Biochemist: The target is an Xcc1710-like domain-containing protein from Chromatiaceae.

Target sequence: MKFAQTEDADSNRVQGYGPQGTQIRDRRYTHALLVSAERLDPDWGPARAEALTPEHIAALLEGDPQVIVIGTGARQVFPDPAVYREAIARGVGVEFMDTGAACRTFNILLAEDRRVVAGLLPY

Starting minibinder: GEMEKIFREYYGLQYIANNPEEFSLEELKKAKKEFEEFLEKNKGKLKPFAASSIIERLFKEAIKAKQ

The predicted pose of the binder on its target:
């Protein structure tokens, strides 16, 4: 498990990630997780990228983010474009990558005060 | 459609930036140049790619790490 900077205990920055789960605010989450600066929803999404639906993406789009970042598990997966068509239509950035990369990208965007929402599927 | 092709190219380059251990230094340098060309070619169509500056940073860091 990789660790973030110590002052992150007061934010939704990802403190650690890996096969054992994603750590945020000193808690470990082992299921699909929606996270932004304001939100943390451990019941958001499916266990596998192949089960992503437009409704999962719609939940990430709530609050009008500039970009949504989707971590698709241990490896990068590209879902059918129909799944994320609404994000494109609204002009919201949509990024698919493995979950470790998504955690790192989310932390960077959050630190830059970007309106980012991450959907993090487990390993 | 045209946007789907643009997304596929973007995600291919993003994969390389996020998985640098799978690629040689020469491959990373080539991919970074291809990404810069991709951004220029698609100027004005890049609103959905709001994280592109992060990908440029990842390429720089990966290349530095292998030198």
């Amino acid at each position: 498990m990789k660790f973030a900077q110590t002052e992150d205990a007061d934010s939704n920055r990802v403190q650690g990630y890996g096969p054992q789960g994603t750590q945020i605010r000193d808690r470990r989450y082992t299921h699909a997780l929606l996270v932004s600066a304001e939100r943390l929803d451990p019941d958001w999404g499916p266990a596998r990228a192949e089960a992503l639906t437009p409704e999962h993406i719609a939940a990430l789009l709530e609050g009008d983010p500039q970009v949504i970042v989707i971590g698709t598990g241990a490896r990068q997966v590209f879902p059918d474009p129909a799944v994320y068509r609404e994000a494109i239509a609204r002009g919201v950035g949509v990024e698919f990558m493995d979950t470790g990369a998504a955690c790192r990208t989310f932390n960077i965007l959050l630190a830059e005060d970007r309106r980012v929402v991450a959907g993090l599927l487990p390993y | 459609g045209e946007m789907e092709k643009i997304f596929r190219e973007y995600y291919g380059l993003q994969y390389i930036a996020n998985n640098p251990e799978e690629f040689s230094l020469e491959e990373l340098k080539k991919a970074k140049k291809e990404f810069e060309e991709f951004l220029e070619k698609n100027k004005g169509k890049l609103k959905p790619f709001a994280a592109s500056s992060i990908i440029e940073r990842l390429f720089k860091e990966a290349i530095k790490a292998k030198q």

Structural biologist: Every structure and binding outcome here is a computed prediction, not a measurement.

Biochemist: The first round puts Y11S/Q14V into the binder's first helix. Verdict?

Structural biologist: The starting design, our parent, has no reliable placement on the target, so neither old residue has assignable contacts. The pair is predicted to be neutral, and the parent stays. The backbone of S11 hydrogen-bonds to target Q76, while V14 grazes target Q76 and M97, apparently too little to help.

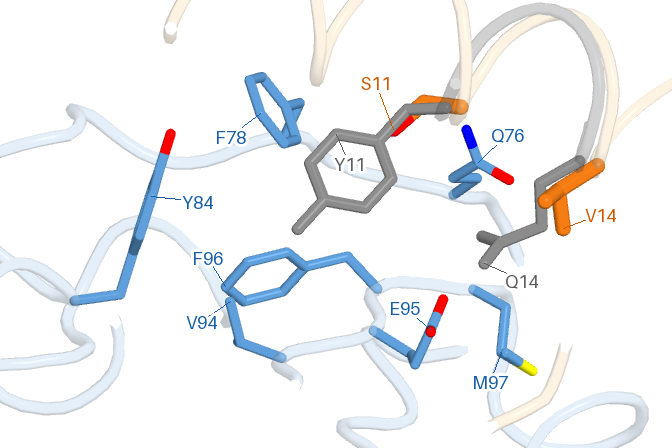
Y11S/Q14V near target Q76, F78 and M97, with old side chains gray, new ones orange and target residues blue. Each close-up shows one of several predicted models, with close polar atoms joined by dashes; the discussion ignores those that don't recur across predictions.

Biochemist: Y10N/G12M changes the same helix, again with no old contacts to go on. What is the expected outcome?

Structural biologist: Probably diminished binding, so both mutations are dropped. The binder remains unplaced, and the effect of losing an aromatic ring can't be separated from that of adding methionine's bulk.

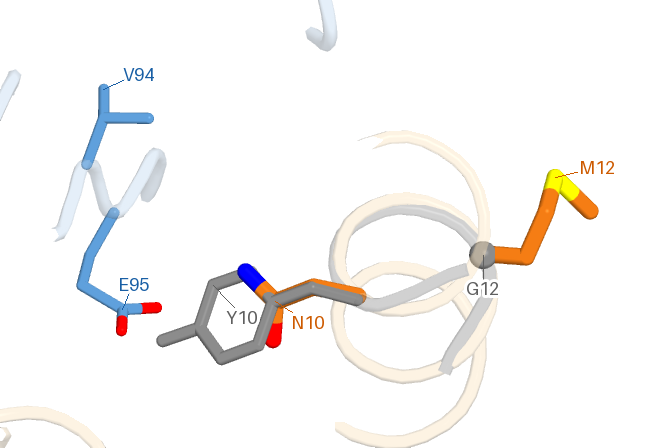
Y10N/G12M near target V94 and E95, with the old binder superimposed on the new pose.

Biochemist: Binder K47 sits in a loop, with no established partner. How does K47R change affinity?

Structural biologist: It probably leaves it unchanged, and we keep lysine. Arginine preserves the positive charge, and the docking stays uncertain.

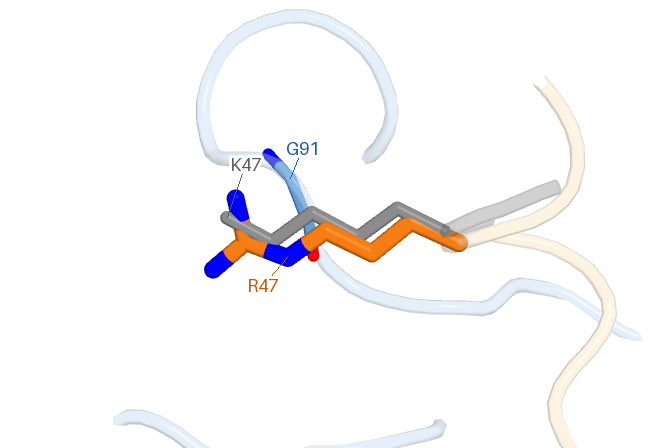
K47R shown with target G91.

Biochemist: E22 is another binder loop residue whose contacts are unknown. Any binding penalty from E22A?

Structural biologist: None predicted, and no bonus either. Trimming away the acidic group doesn't settle the binder on the target, so the parent stands.

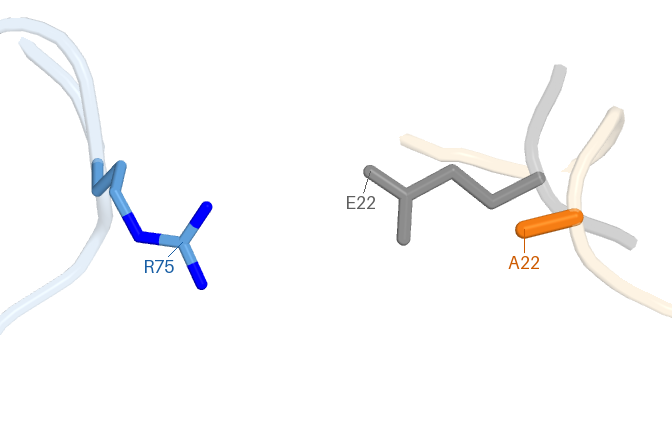
E22A shown with target R75.

Biochemist: Back to the binder's unplaced K47. Is K47H deleterious to binding?

Structural biologist: No, it is modelled as neutral and isn't kept. A mostly uncharged ring defines the binding mode no better than lysine or arginine does.

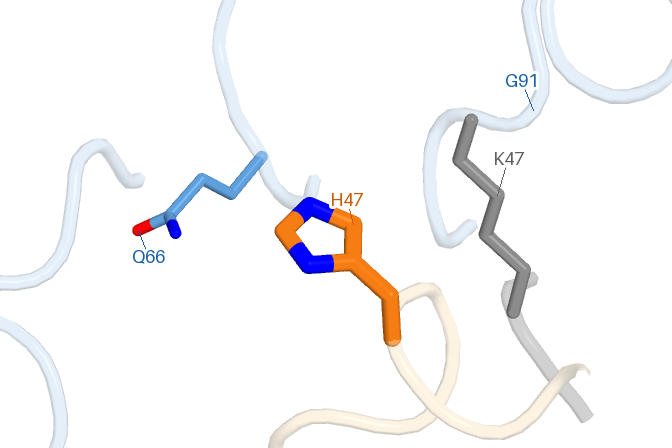
K47H shown with target Q66 and G91.

Biochemist: Binder Y10, in the first helix, still has no assignable partner. Verdict on Y10N alone?

Structural biologist: Detrimental, by prediction, so tyrosine stays. There is no trustworthy interface to explain why, but this mutation hurts even without G12M. Asparagine is smaller and a poorer helix former, and either could matter.

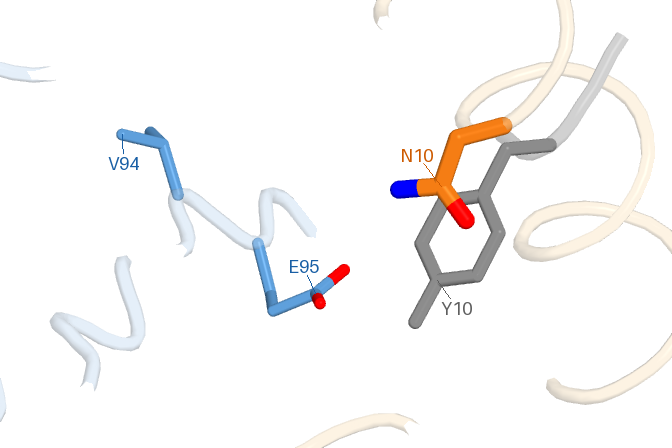
Y10N shown with target V94 and E95.

Biochemist: One turn along, binder Q14 also lacks defined contacts. What binding outcome is expected from Q14K?

Structural biologist: Probably weaker binding, and it is discarded. Lysine replaces an amide that both donates and accepts hydrogen bonds with a charged donor, but without a dependable pose the cause remains open.

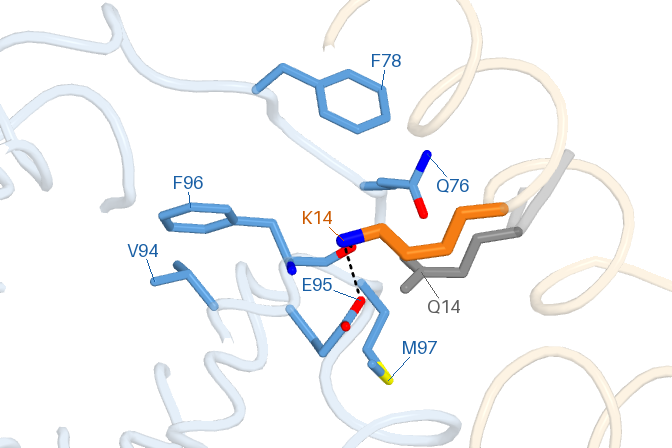
Q14K shown with target Q76, E95, F96 and M97.

Biochemist: Any binding penalty from Y11W, at the first-helix tyrosine that has no settled contacts in the parent?

Structural biologist: None; it's a predicted bonus, and this becomes the parent. The binder now has a defined pose. W11 nestles against target F78, Y84, V94 and F96 and hydrogen-bonds to the backbone of V94. The indole probably suits this site because it covers a broad hydrophobic patch while offering its NH to a target strand. Tyrosine has a different shape, and the earlier serine has almost no nonpolar surface.

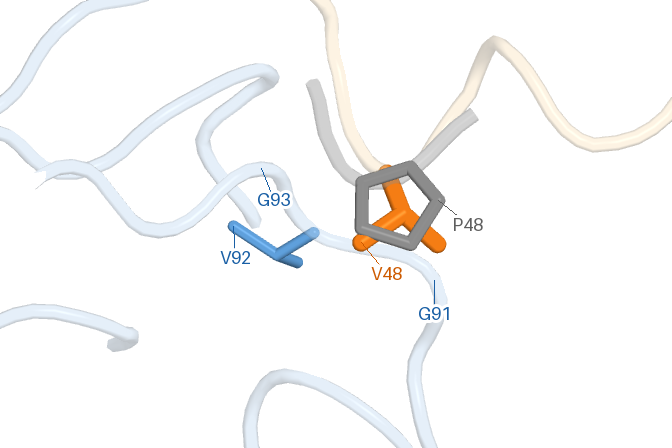
P48V shown with target G91, G93 and V92.

Biochemist: Before building on W11, take the round that comes just ahead of it, P48V in the starting design, where that loop proline has no assignable contacts. How does it change affinity?

Structural biologist: It probably leaves it unchanged. With valine the binder is still unplaced, so proline is retained, and Y11W alone is carried forward.

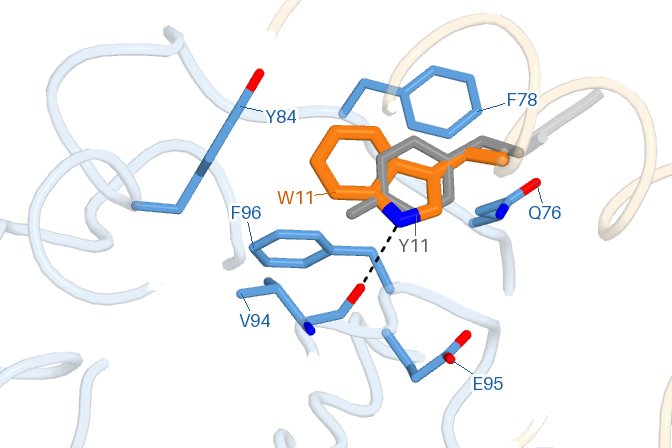
Y11W shown with target F78, Y84, V94 and F96.

Biochemist: In the W11 parent, binder P48 only brushes the target stretch from G91 to E95. Is P48Y deleterious?

Structural biologist: No; it is predicted to be highly advantageous, and it is adopted. Y48 lies against target I88 and G91 and hydrogen-bonds to the I88 backbone. The backbone of binder W11 also gains a hydrogen bond to target Q76. Tyrosine likely supplies reach and a polar tip that proline and valine lack, although valine's result comes from a different parent.

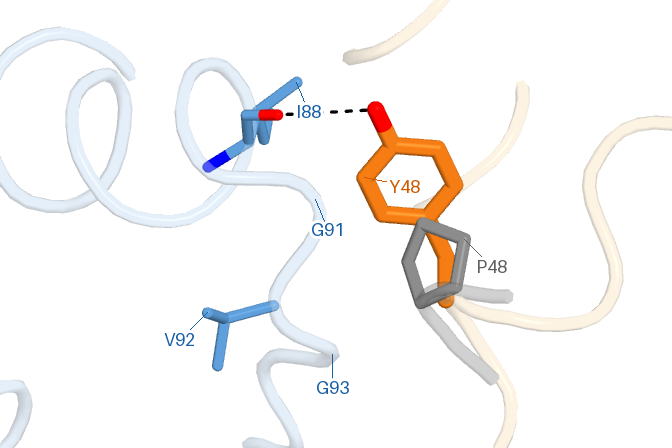
P48Y shown with target I88, G91, V92 and G93.

Biochemist: Binder M3, early in the first helix, rests on target I88. Verdict on M3L?

Structural biologist: Detrimental in the model, so methionine stays. L3 scarcely reaches target I88. The branched leucine is presumably too short to keep the contact that flexible methionine makes in this parent.

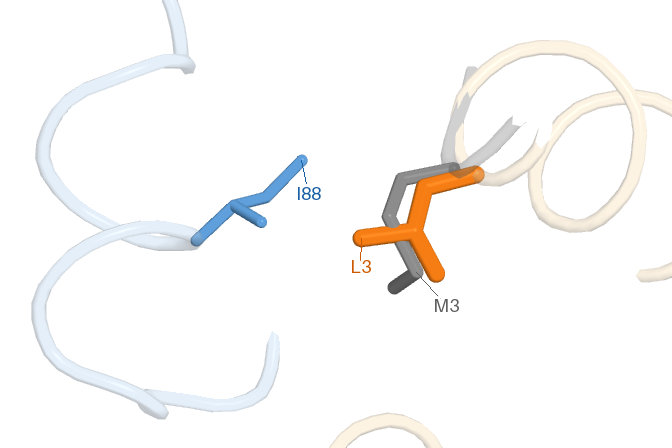
M3L shown with target I88.

Biochemist: Binder Q14 now hydrogen-bonds to target Q76 and E95 and leans on M97. What is the expected outcome of Q14H?

Structural biologist: Probably greatly diminished binding, and it is rejected. H14 keeps the contacts with target E95 and M97 but loses the bond to Q76. A new hydrogen bond from the binder's A51 backbone to target E95 doesn't compensate. Glutamine's flexible amide seems able to bridge the target's loop and strand in a way the rigid ring cannot.

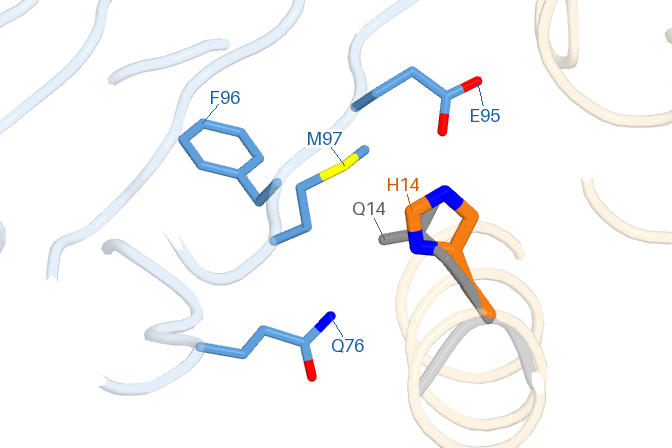
Q14H shown with target Q76, E95 and M97.

Biochemist: E56, in the binder's third helix, makes no lasting contact with the target. How does E56L change affinity?

Structural biologist: It probably leaves it where it is, so the parent is retained. L56 doesn't engage the target either, which may be why the swap matters little. A salt bridge appears between binder E4 and target R85, without evident benefit.

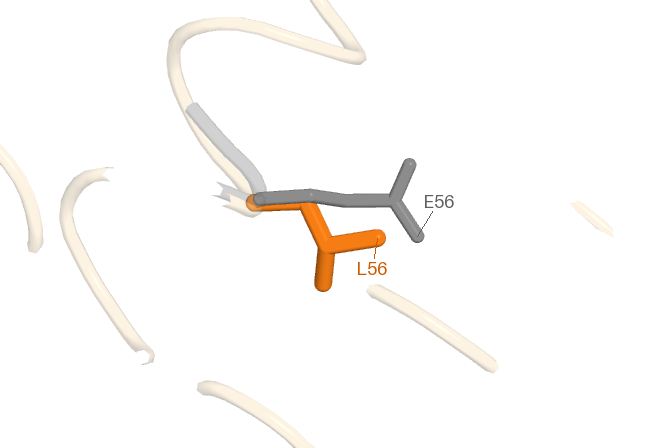
E56L, with no target residue near enough to draw.

Biochemist: Next is N19H/A51I, both in binder loops. N19 just skims target D98, and A51 sits against target E95. Any binding penalty?

Structural biologist: None; the prediction is a bonus, and both are carried forward. H19 hydrogen-bonds to target D98, while I51 keeps the E95 contact and extends to T105 and L109 on a target helix. Elsewhere, binder F7 picks up target Y84, binder Q14 bonds to the target's F96 backbone, and binder M3 leaves target I88. The polar contact and the fuller hydrophobic packing are both plausible contributors, but neither mutation can be credited alone.

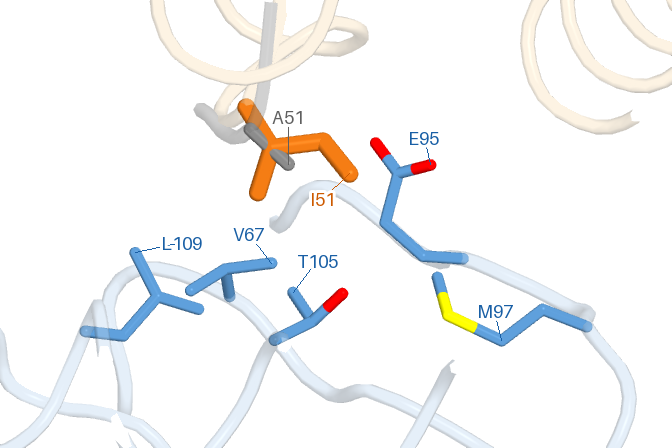
A51I shown with target V67, E95, T105 and L109.

Biochemist: With binder M3 no longer in steady contact, is M3L deleterious in this parent?

Structural biologist: No, here it is predicted to be neutral, and it isn't adopted. L3 grazes target I88, binder W11 gains packing against target V94, and binder F7 loses target Y84. The earlier penalty probably disappears because methionine no longer has a contact to give up.

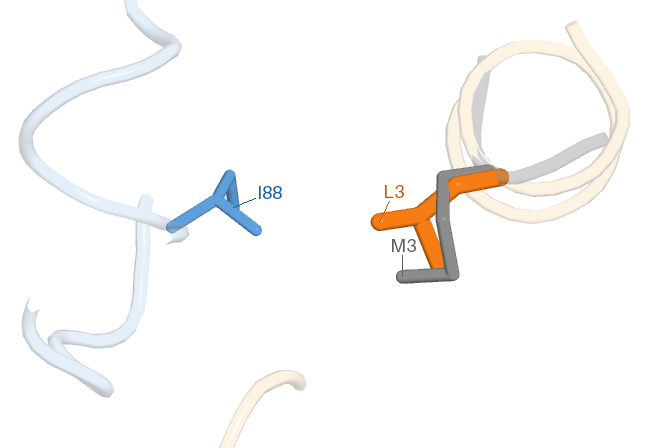
M3L in this later parent, shown with target I88.

Biochemist: In the first helix, F7 presses on target Y84 and I88. Binder Q14 bonds to target Q76, E95 and the F96 backbone, and touches M97. Verdict on F7W/Q14M?

Structural biologist: Strongly detrimental, as computed, so the parent stands. W7 has the same partners as phenylalanine, but M14 retains only target M97. Binder W11 loses its bond to the target's V94 backbone, and binder R8 and K47 come off target F78 and G91, respectively. The binder's A50 backbone does gain a bond to target E95. Methionine can't reproduce the amide's hydrogen bonds, a likely cause given Q14H, though the bulkier W7 may share the blame.

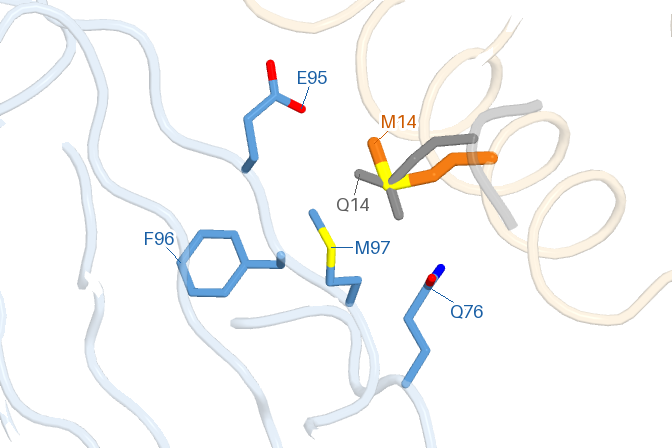
Q14M shown with target Q76, E95, F96 and M97.

Biochemist: The parent's F7 still rests on target Y84 and I88. What is the expected outcome of F7L?

Structural biologist: Probably improved binding, and it is kept. L7 packs against target I88 alone, but binder W11 gains packing with target V94, and the binder's A50 backbone bonds to target E95. A smaller hydrophobic side chain may let the surrounding interface seat better.

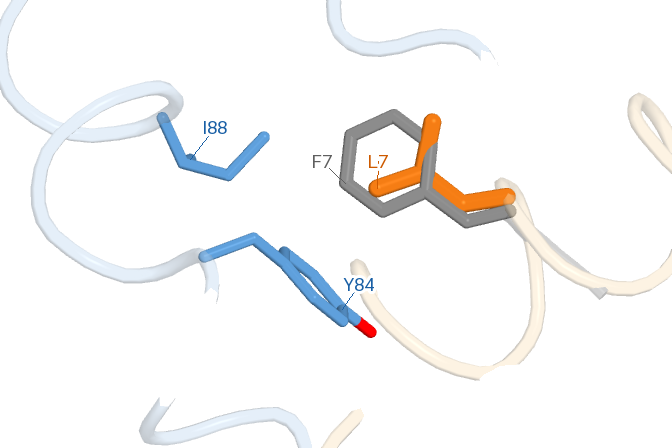
F7L shown with target Y84 and I88.

Biochemist: Which design comes out best overall?

Structural biologist: The one carrying F7L/Y11W/N19H/P48Y/A51I. It is predicted to bind far better than the starting design, with a confidently modelled interface.

Final sequence: GEMEKILREYWGLQYIANHPEEFSLEELKKAKKEFEEFLEKNKGKLKYFAISSIIERLFKEAIKAKQ

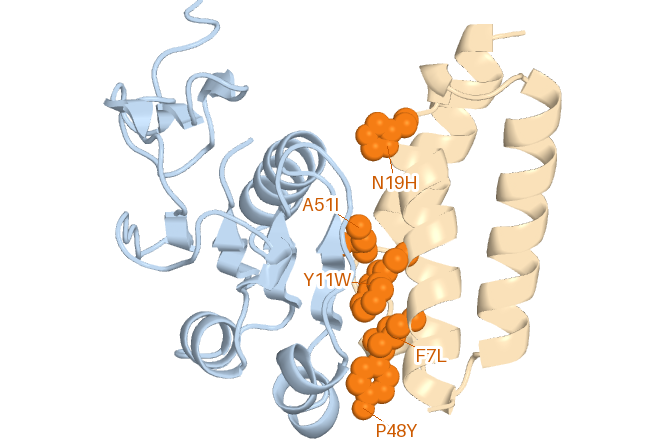
The whole final complex, with the target pale blue, the binder pale orange and side chains that differ from the start as orange spheres.

Biochemist: So what does this target want from a binder?

Structural biologist: The predictions favor hydrogen bonds to the target strand around V94, E95 and F96, flanked by hydrophobic packing. In the binder's first helix, that means tryptophan at 11 for the target's aromatic patch, a moderate-sized leucine at 7 against target I88, and glutamine at 14 to link target Q76 with the strand. Binder Y10 is worth preserving too: in the final model it both packs against and hydrogen-bonds to target E95.

In the binder's loops, they favor tyrosine at 48, reaching the target's I88 backbone, and the combination of histidine at 19 for target D98 with isoleucine at 51 for target T105 and L109. The third helix adds I54 against target I108 and L109, and a salt bridge from R57 to target E112, though no mutation tests either.

They argue against asparagine at binder position 10, against lysine, histidine and possibly methionine at 14, and against leucine at 3 while methionine there is touching the target. Little is expected from the swaps tried at 22, 47 and 56, although those at 22 and 47 are judged only in a binder with no settled pose.